The binder covers a patch of the Xcc1710-like domain-containing protein from Xanthomonadales, made up of a helix and the strands and loops beside it. This surface mixes nonpolar side chains with acidic and basic ones.

Target sequence: MQLMWQPDESPRAITGVDGQRVRMGATWQTRSFWVDARRTQPWTPARLEDIDESALSELLDAGPEVILLGTGPRARLLAPALQAGILRRGCGIECMDNAAAARTYNVLLGEGRAVLAAFLIDAD

Starting design, a 63-residue minibinder: SKERRRRLYIRILIINIFIRLAGPEDPDYGYKFSFDEILEKVSKNPRLREAAEKAIKKYEESQ

Backbone model:
């Protein structure tokens, strides 16, 4: 096949979202993680309420142009003070459910943008 | 820059219009499309195009 989505699939592309799981490449993730073009890392917050400045600083240190925050199965808003802190560092942030974050991440990653997706996954 | 961030946000609005309004029929499509493909699909569907134009106008009025 000359145009196949499977051969172009990156090990860091998101390939699915299923309830409390997010699939990256061939592997289902069951705990929160973040990903950009260069690496995948576990991420400590399980729920939106667990996010503090330290958790966000970890994401900002990766140097993204924009953070896509997957807030789980439903879109939730990050506290305004935390959003303001991210914007003050010159980084965009957009909150959406995990499925939307996954799809948006894949599109922006494919354009070569410095995008970071962080997915909240509450295993418990 | 402010203009670079504005252009990126508009791209995200267009992507999310597509995902929200077209994605339920084929849940795998959003994982494989480039932005150019999404833009073409949104532009050719009057319902999607109108939704995107409204969202962009609302965003720009807030700036």

All structures here are predicted, and every binding outcome is computed from them rather than measured. Each variant is made from the best design so far and compared with it, and replacements are always in the binder.

Problem: Loop residue Lys32 rests against the target's Trp5. What does Lys32Ile do?

Solution: Predicted binding is essentially unchanged, and the starting design stays. Isoleucine keeps that contact and adds target Asn106, while binder Tyr31 loses target Arg103. The lysine's charge seems dispensable.

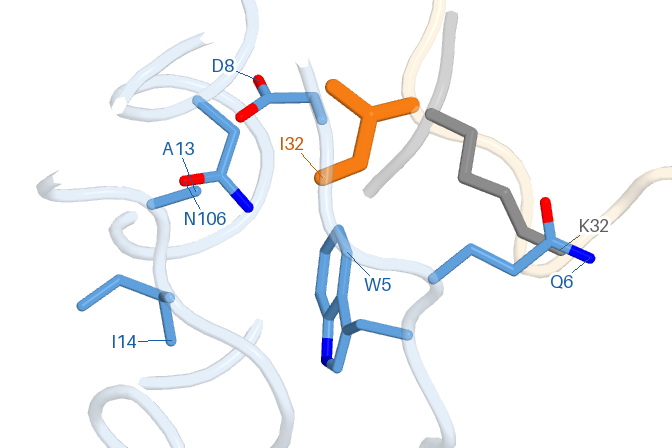
Lys32Ile near target Trp5 and Asn106, with the old side chain gray, the new one orange and target residues blue. Throughout, dashed lines are the polar contacts of just the one model drawn; the discussion ignores those that don't recur across predictions.

Problem: Arg4, in the first helix, forms a salt bridge with target Glu65 and lies near target Arg113. Phe35, in the second helix, grazes target Val107 and Glu111. How does Arg4His with Phe35Asn fare?

Solution: Predicted binding is much weaker, and the variant is dropped. The model cannot place the binder reliably, so there are no contacts to interpret. Losing the salt bridge, the large ring or both could be responsible.

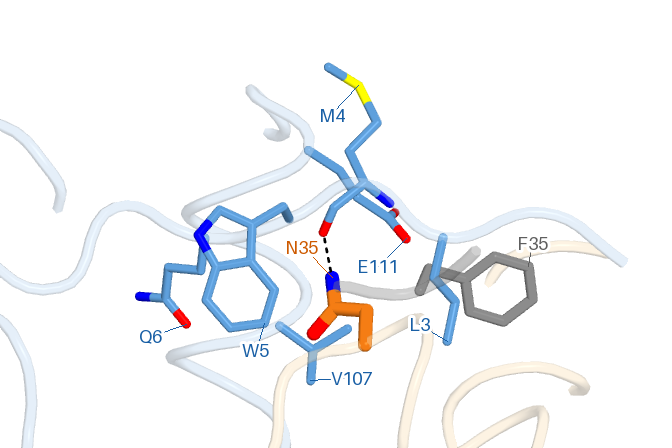
Phe35Asn, with target Val107 and Glu111.

Problem: Arg4 pairs with target Glu65, and Ile15, further along the first helix, lies on target Thr104 and Val107. What follows from Arg4Tyr with Ile15Asp?

Solution: The pair is predicted to diminish binding greatly and is discarded. No trustworthy arrangement of the complex emerges. Tyrosine cannot form a salt bridge, and burying aspartate on a mostly nonpolar patch is costly, but their effects cannot be separated.

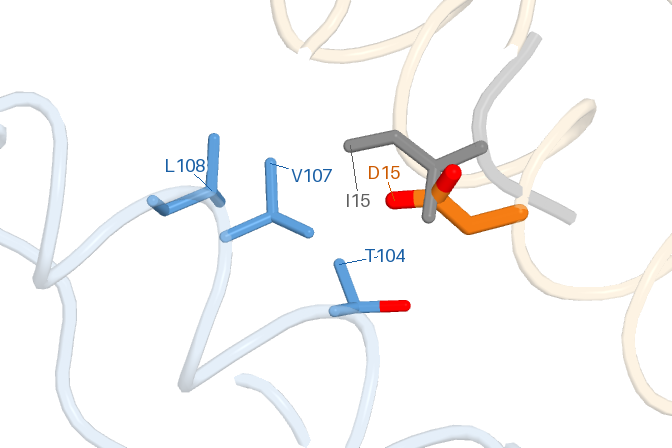
Ile15Asp, with target Thr104, Val107 and Leu108.

Problem: Ile19, in the first helix, leans on target Arg103, while Phe35 skims target Val107 and Glu111. What is the effect of Ile19Met with Phe35Trp?

Solution: Predicted binding stays about level, so neither is kept. Methionine still meets Arg103, and tryptophan settles against Glu111. Both positions appear to tolerate other bulky, largely nonpolar side chains.

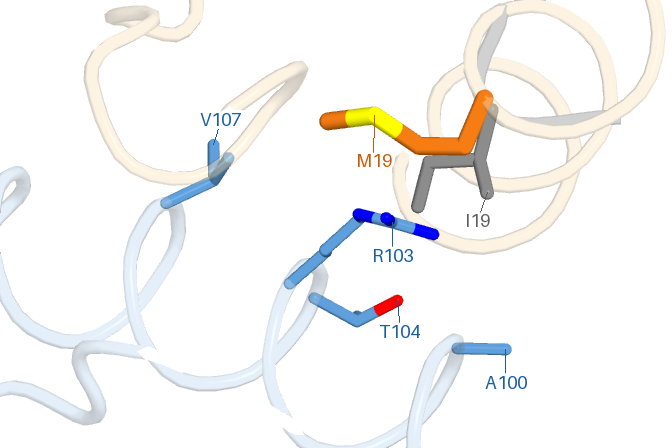
Ile19Met, with target Ala100, Arg103 and Thr104.

Problem: In the first helix, Arg11 makes a salt bridge to target Glu111 near target Arg113, and Ile12 covers target Thr104 and Leu108. What happens with Arg11Ala and Ile12Ala?

Solution: Predicted binding is reduced, and the pair is set aside. Both alanines only brush the target. New contacts from binder Ser1 and Arg5 to target Glu65 apparently cannot offset the lost charge pair and nonpolar bulk.

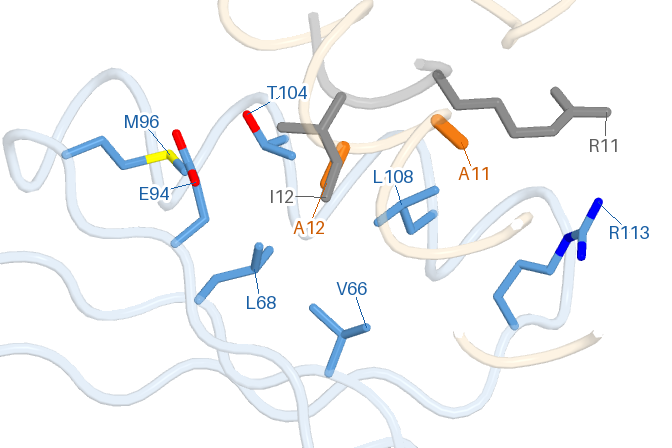
Arg11Ala and Ile12Ala, with target Thr104, Leu108 and Arg113.

Problem: Asn16, in the first helix, lightly touches target Met96, Ala100 and Thr104. Loop residue Tyr31 lies against target Ile14, Thr15, Gly16, Ala102 and Arg103. Does Asn16Met with Tyr31Phe make a difference?

Solution: Predicted binding hardly moves, and the starting design remains. Methionine contacts target Glu94 and Met96, while phenylalanine occupies much the same site as tyrosine. The ring probably matters more than its hydroxyl.

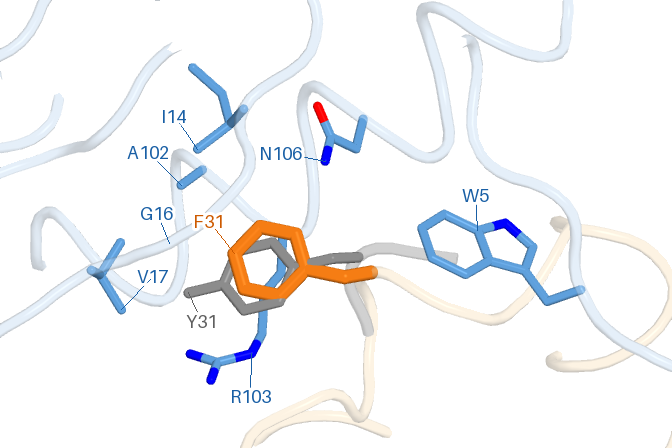
Tyr31Phe, with target Ile14, Gly16, Val17 and Arg103.

Problem: Arg7, in the first helix, has no lasting contact with the target. What comes of Arg7Glu?

Solution: Predicted binding is stronger, and this becomes the best design so far. Glutamate forms a salt bridge with target Arg113. That arginine also lies near binder Arg4 and Arg11, so an acid likely offsets a crowd of positive charges.

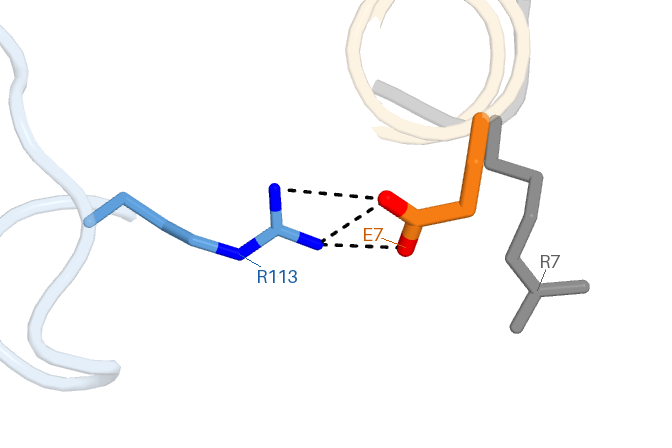
Arg7Glu, with target Arg113.

Problem: Leu8, in the first helix, contacts target Glu65, Val66 and Leu108, and Ile19 contacts target Arg103. How does Leu8Thr with Ile19Gln compare?

Solution: The pair is predicted to boost binding, and both are carried forward. Threonine sits against target Val66 and Arg113. Glutamine rests on target Ala100 and hydrogen-bonds to target Arg103 and Thr104. These bonds, unavailable to isoleucine, are a plausible reason, though neither replacement is tested alone.

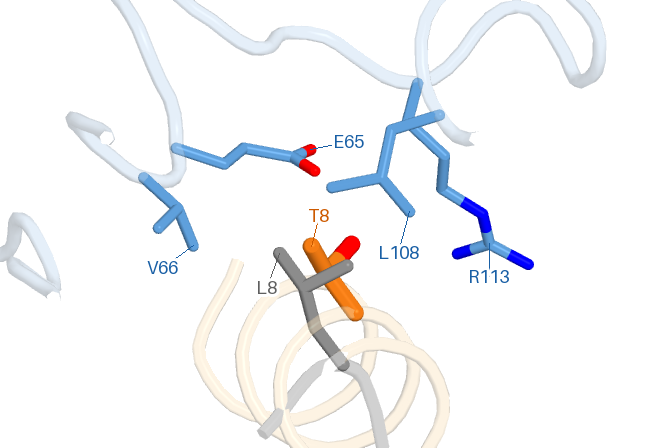
Leu8Thr, with target Glu65, Val66, Leu108 and Arg113.

Problem: Thr8 now touches target Val66 and Arg113, and Ile38, in the second helix, sits on target Val107. What do Thr8Asp and Ile38Val do together?

Solution: Predicted binding falls sharply, and both are rejected. Aspartate gains a salt bridge with Arg113 but also approaches the like charge of target Glu65, and the shorter valine scarcely reaches Val107. Repulsion, looser packing or both may outweigh the new bridge.

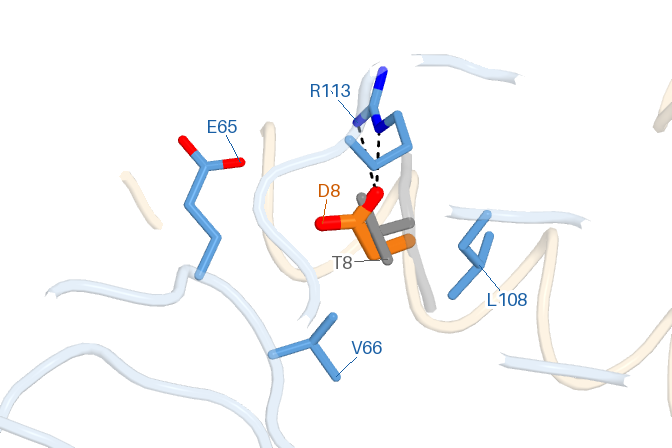
Thr8Asp, with target Glu65, Val66 and Arg113.

Problem: In the best design so far, Phe35 lies against target Val107 and Glu111. What is the result of Phe35Gly?

Solution: This single replacement makes predicted binding much weaker and is not kept. Glycine offers only a backbone hydrogen bond to Glu111, and binder Glu7 loses its bridge to target Arg113. The ring probably helps seat the binder, and glycine may also destabilize the second helix.

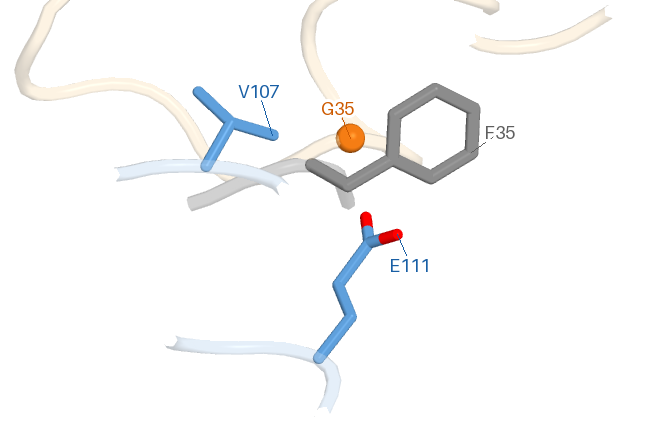
Phe35Gly, with target Val107 and Glu111.

Problem: Ile17, in the first helix, makes no consistent target contact, and loop residue Ser34 grazes target Val107. What about Ile17Ala with Ser34Thr?

Solution: Predicted binding is about the same, so the best design so far stands. Alanine stays clear of the target and threonine touches it just as lightly, suggesting that neither position contributes much.

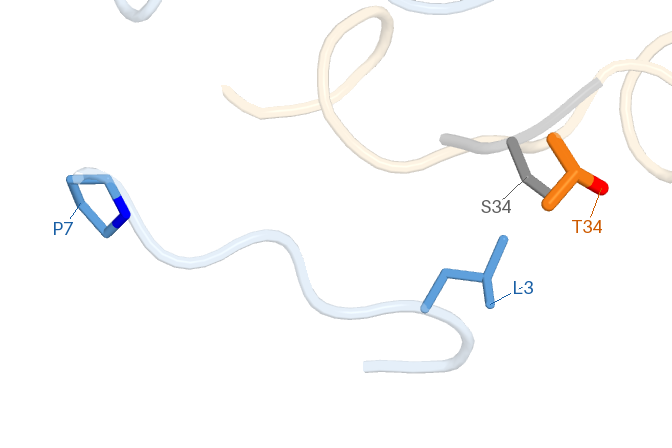
Ser34Thr, with target Leu3 and Pro7.

Problem: Tyr31 contacts target Thr15, Gly16, Ala102 and Arg103, while Lys32 now has no regular target partner. How do Tyr31Trp and Lys32Arg affect binding?

Solution: They leave predicted binding effectively unchanged and are not adopted. Tryptophan gives up Thr15 but adds target Ile14, Val17 and Asn106, and arginine finds no steady partner. The site seems to accept any of the three rings tried.

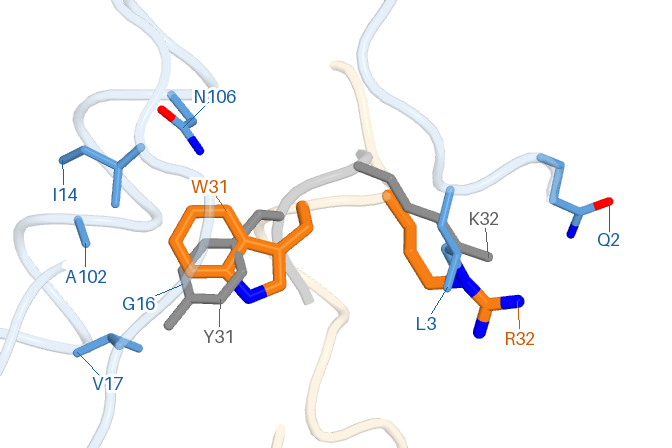
Tyr31Trp and Lys32Arg, with target Ile14, Val17, Ala102 and Asn106.

Problem: Loop residue Gly23 has no persistent target contact, and Phe35 lies on target Val107 and Glu111. What does Gly23Leu with Phe35Trp bring?

Solution: Predicted binding is improved, giving a new best design so far. Leucine reaches target Arg103, tryptophan keeps both of phenylalanine's partners, and binder Tyr31 gains a backbone hydrogen bond with target Asn106. Leucine may help by covering the arginine's hydrocarbon stem. Phe35Trp brought no gain earlier, but in different company, so the credit remains uncertain.

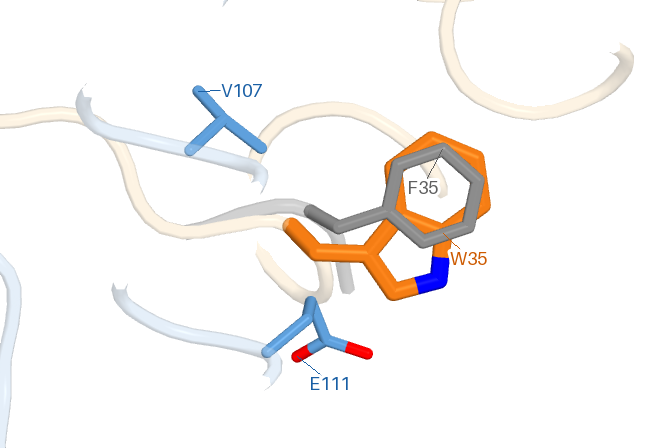
Phe35Trp, with target Val107 and Glu111.

Problem: Arg4 forms a salt bridge with target Glu65, and Glu7 forms one with target Arg113. What happens with Arg4Leu and Glu7Val?

Solution: Predicted binding is greatly reduced, and the variant is abandoned. Leucine still touches Glu65 and valine just reaches Arg113, but both bridges are gone. Nonpolar contact appears a poor substitute for charge pairing here.

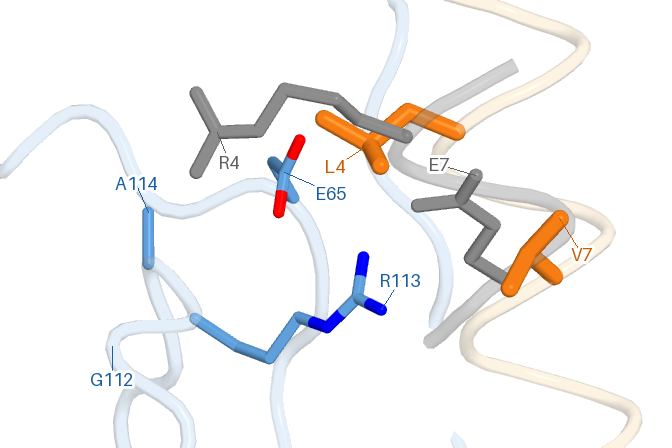
Arg4Leu and Glu7Val, with target Glu65 and Arg113.

Problem: Arg5, in the first helix, hydrogen-bonds to the backbone of target Gly90. Arg11 bridges to target Glu111 and contacts target Leu108 and Arg113. How does Arg5Tyr with Arg11Lys fare?

Solution: Predicted binding holds steady, and neither is retained. Tyrosine lies on target Gly92 and hydrogen-bonds to target Glu94. Lysine preserves the Glu111 bridge and the Leu108 contact, so either long basic side chain seems to serve.

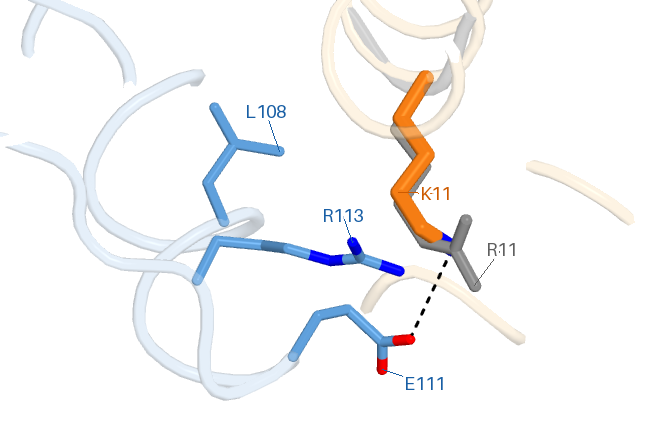
Arg11Lys, with target Leu108, Glu111 and Arg113.

Problem: Arg5 bonds to the backbone of target Gly90, and loop residue Phe33 only brushes target Val107. What follows from Arg5Leu with Phe33Ile?

Solution: Predicted binding is stronger, and both join the best design so far. Leucine lightly touches target Glu65, Val66, Gly90 and Gly92, and isoleucine remains at the fringe of Val107. These faint contacts do not explain the gain.

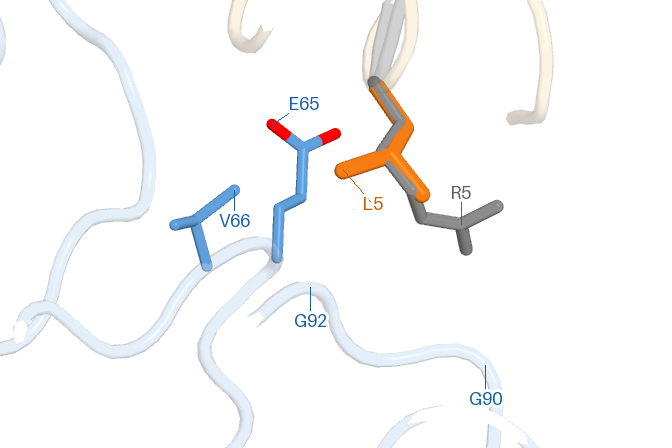
Arg5Leu, with target Glu65, Val66, Gly90 and Gly92.

Problem: Tyr9, in the first helix, lies on target Gly92 and Glu94 and hydrogen-bonds to the backbone of target Ile93. Ser34 skims target Val107. What do Tyr9Gln and Ser34Thr do?

Solution: Little changes in predicted binding, so the pair is left out. Both new residues only graze the target, while binder Gln19 adds packing against target Arg103. Tyrosine's contacts appear dispensable.

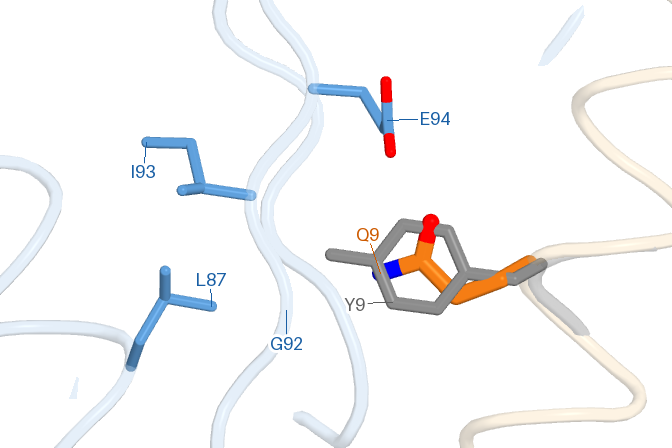
Tyr9Gln, with target Gly92, Ile93 and Glu94.

Problem: Loop residue Gly30 just touches target Arg103, and Glu37, in the second helix, has no stable target contact. What is the effect of Gly30Asp with Glu37Lys?

Solution: The pair is predicted to diminish binding and is not carried forward. Neither new residue engages the target steadily, so contacts offer little explanation. The loop may need glycine's flexibility.

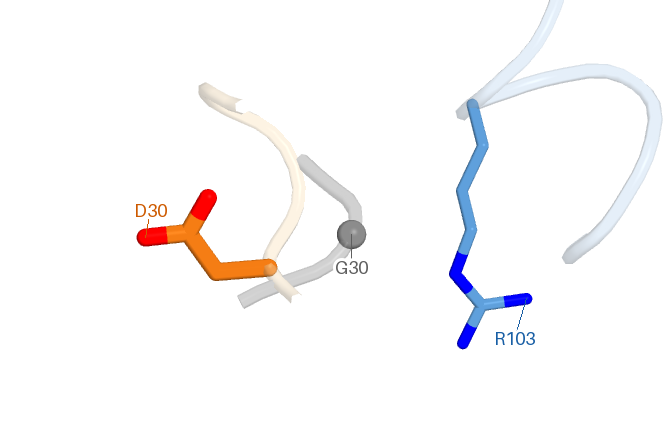
Gly30Asp, with target Arg103.

The best design overall carries Arg5Leu, Arg7Glu, Leu8Thr, Ile19Gln, Gly23Leu, Phe33Ile and Phe35Trp. Its interface is modelled with confidence, and its predicted binding is much stronger than that of the starting design.

Final sequence: SKERLRETYIRILIINIFQRLALPEDPDYGYKISWDEILEKVSKNPRLREAAEKAIKKYEESQ

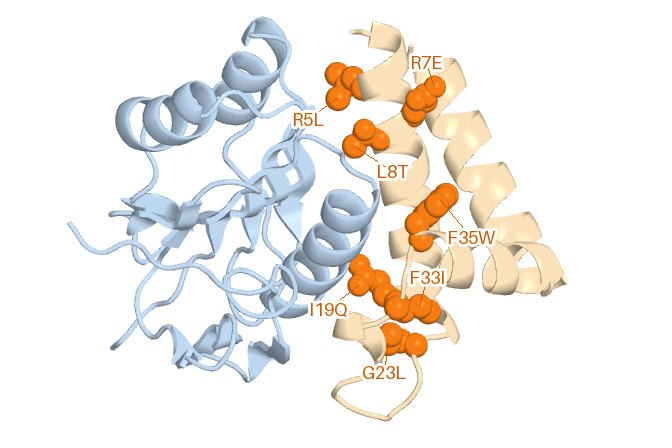
The final complex, with the target pale blue, the binder pale orange and side chains that differ from the start as orange spheres.

Against this target, the predictions favor complementary charges beside a nonpolar center. The binder's first helix supplies arginine at 4 for target Glu65, glutamate at 7 for target Arg113, and arginine or lysine at 11 for target Glu111. Binder Ile12, Ile15 and Ile38 cover the patch formed by target Thr104, Val107 and Leu108, alongside a large aromatic side chain at 35. An aromatic ring at binder position 31 fits the site by target Gly16 and Ala102. Around target Arg103, the favored design offers a hydrogen-bonding glutamine at 19 and leucine at 23, though each arrived with a second replacement.

The predictions argue most directly against removing the ring at binder position 35. From paired replacements, they also discourage giving up the salt bridges, shrinking the central isoleucines, placing aspartate at 8 or 15, and combining Gly30Asp with Glu37Lys.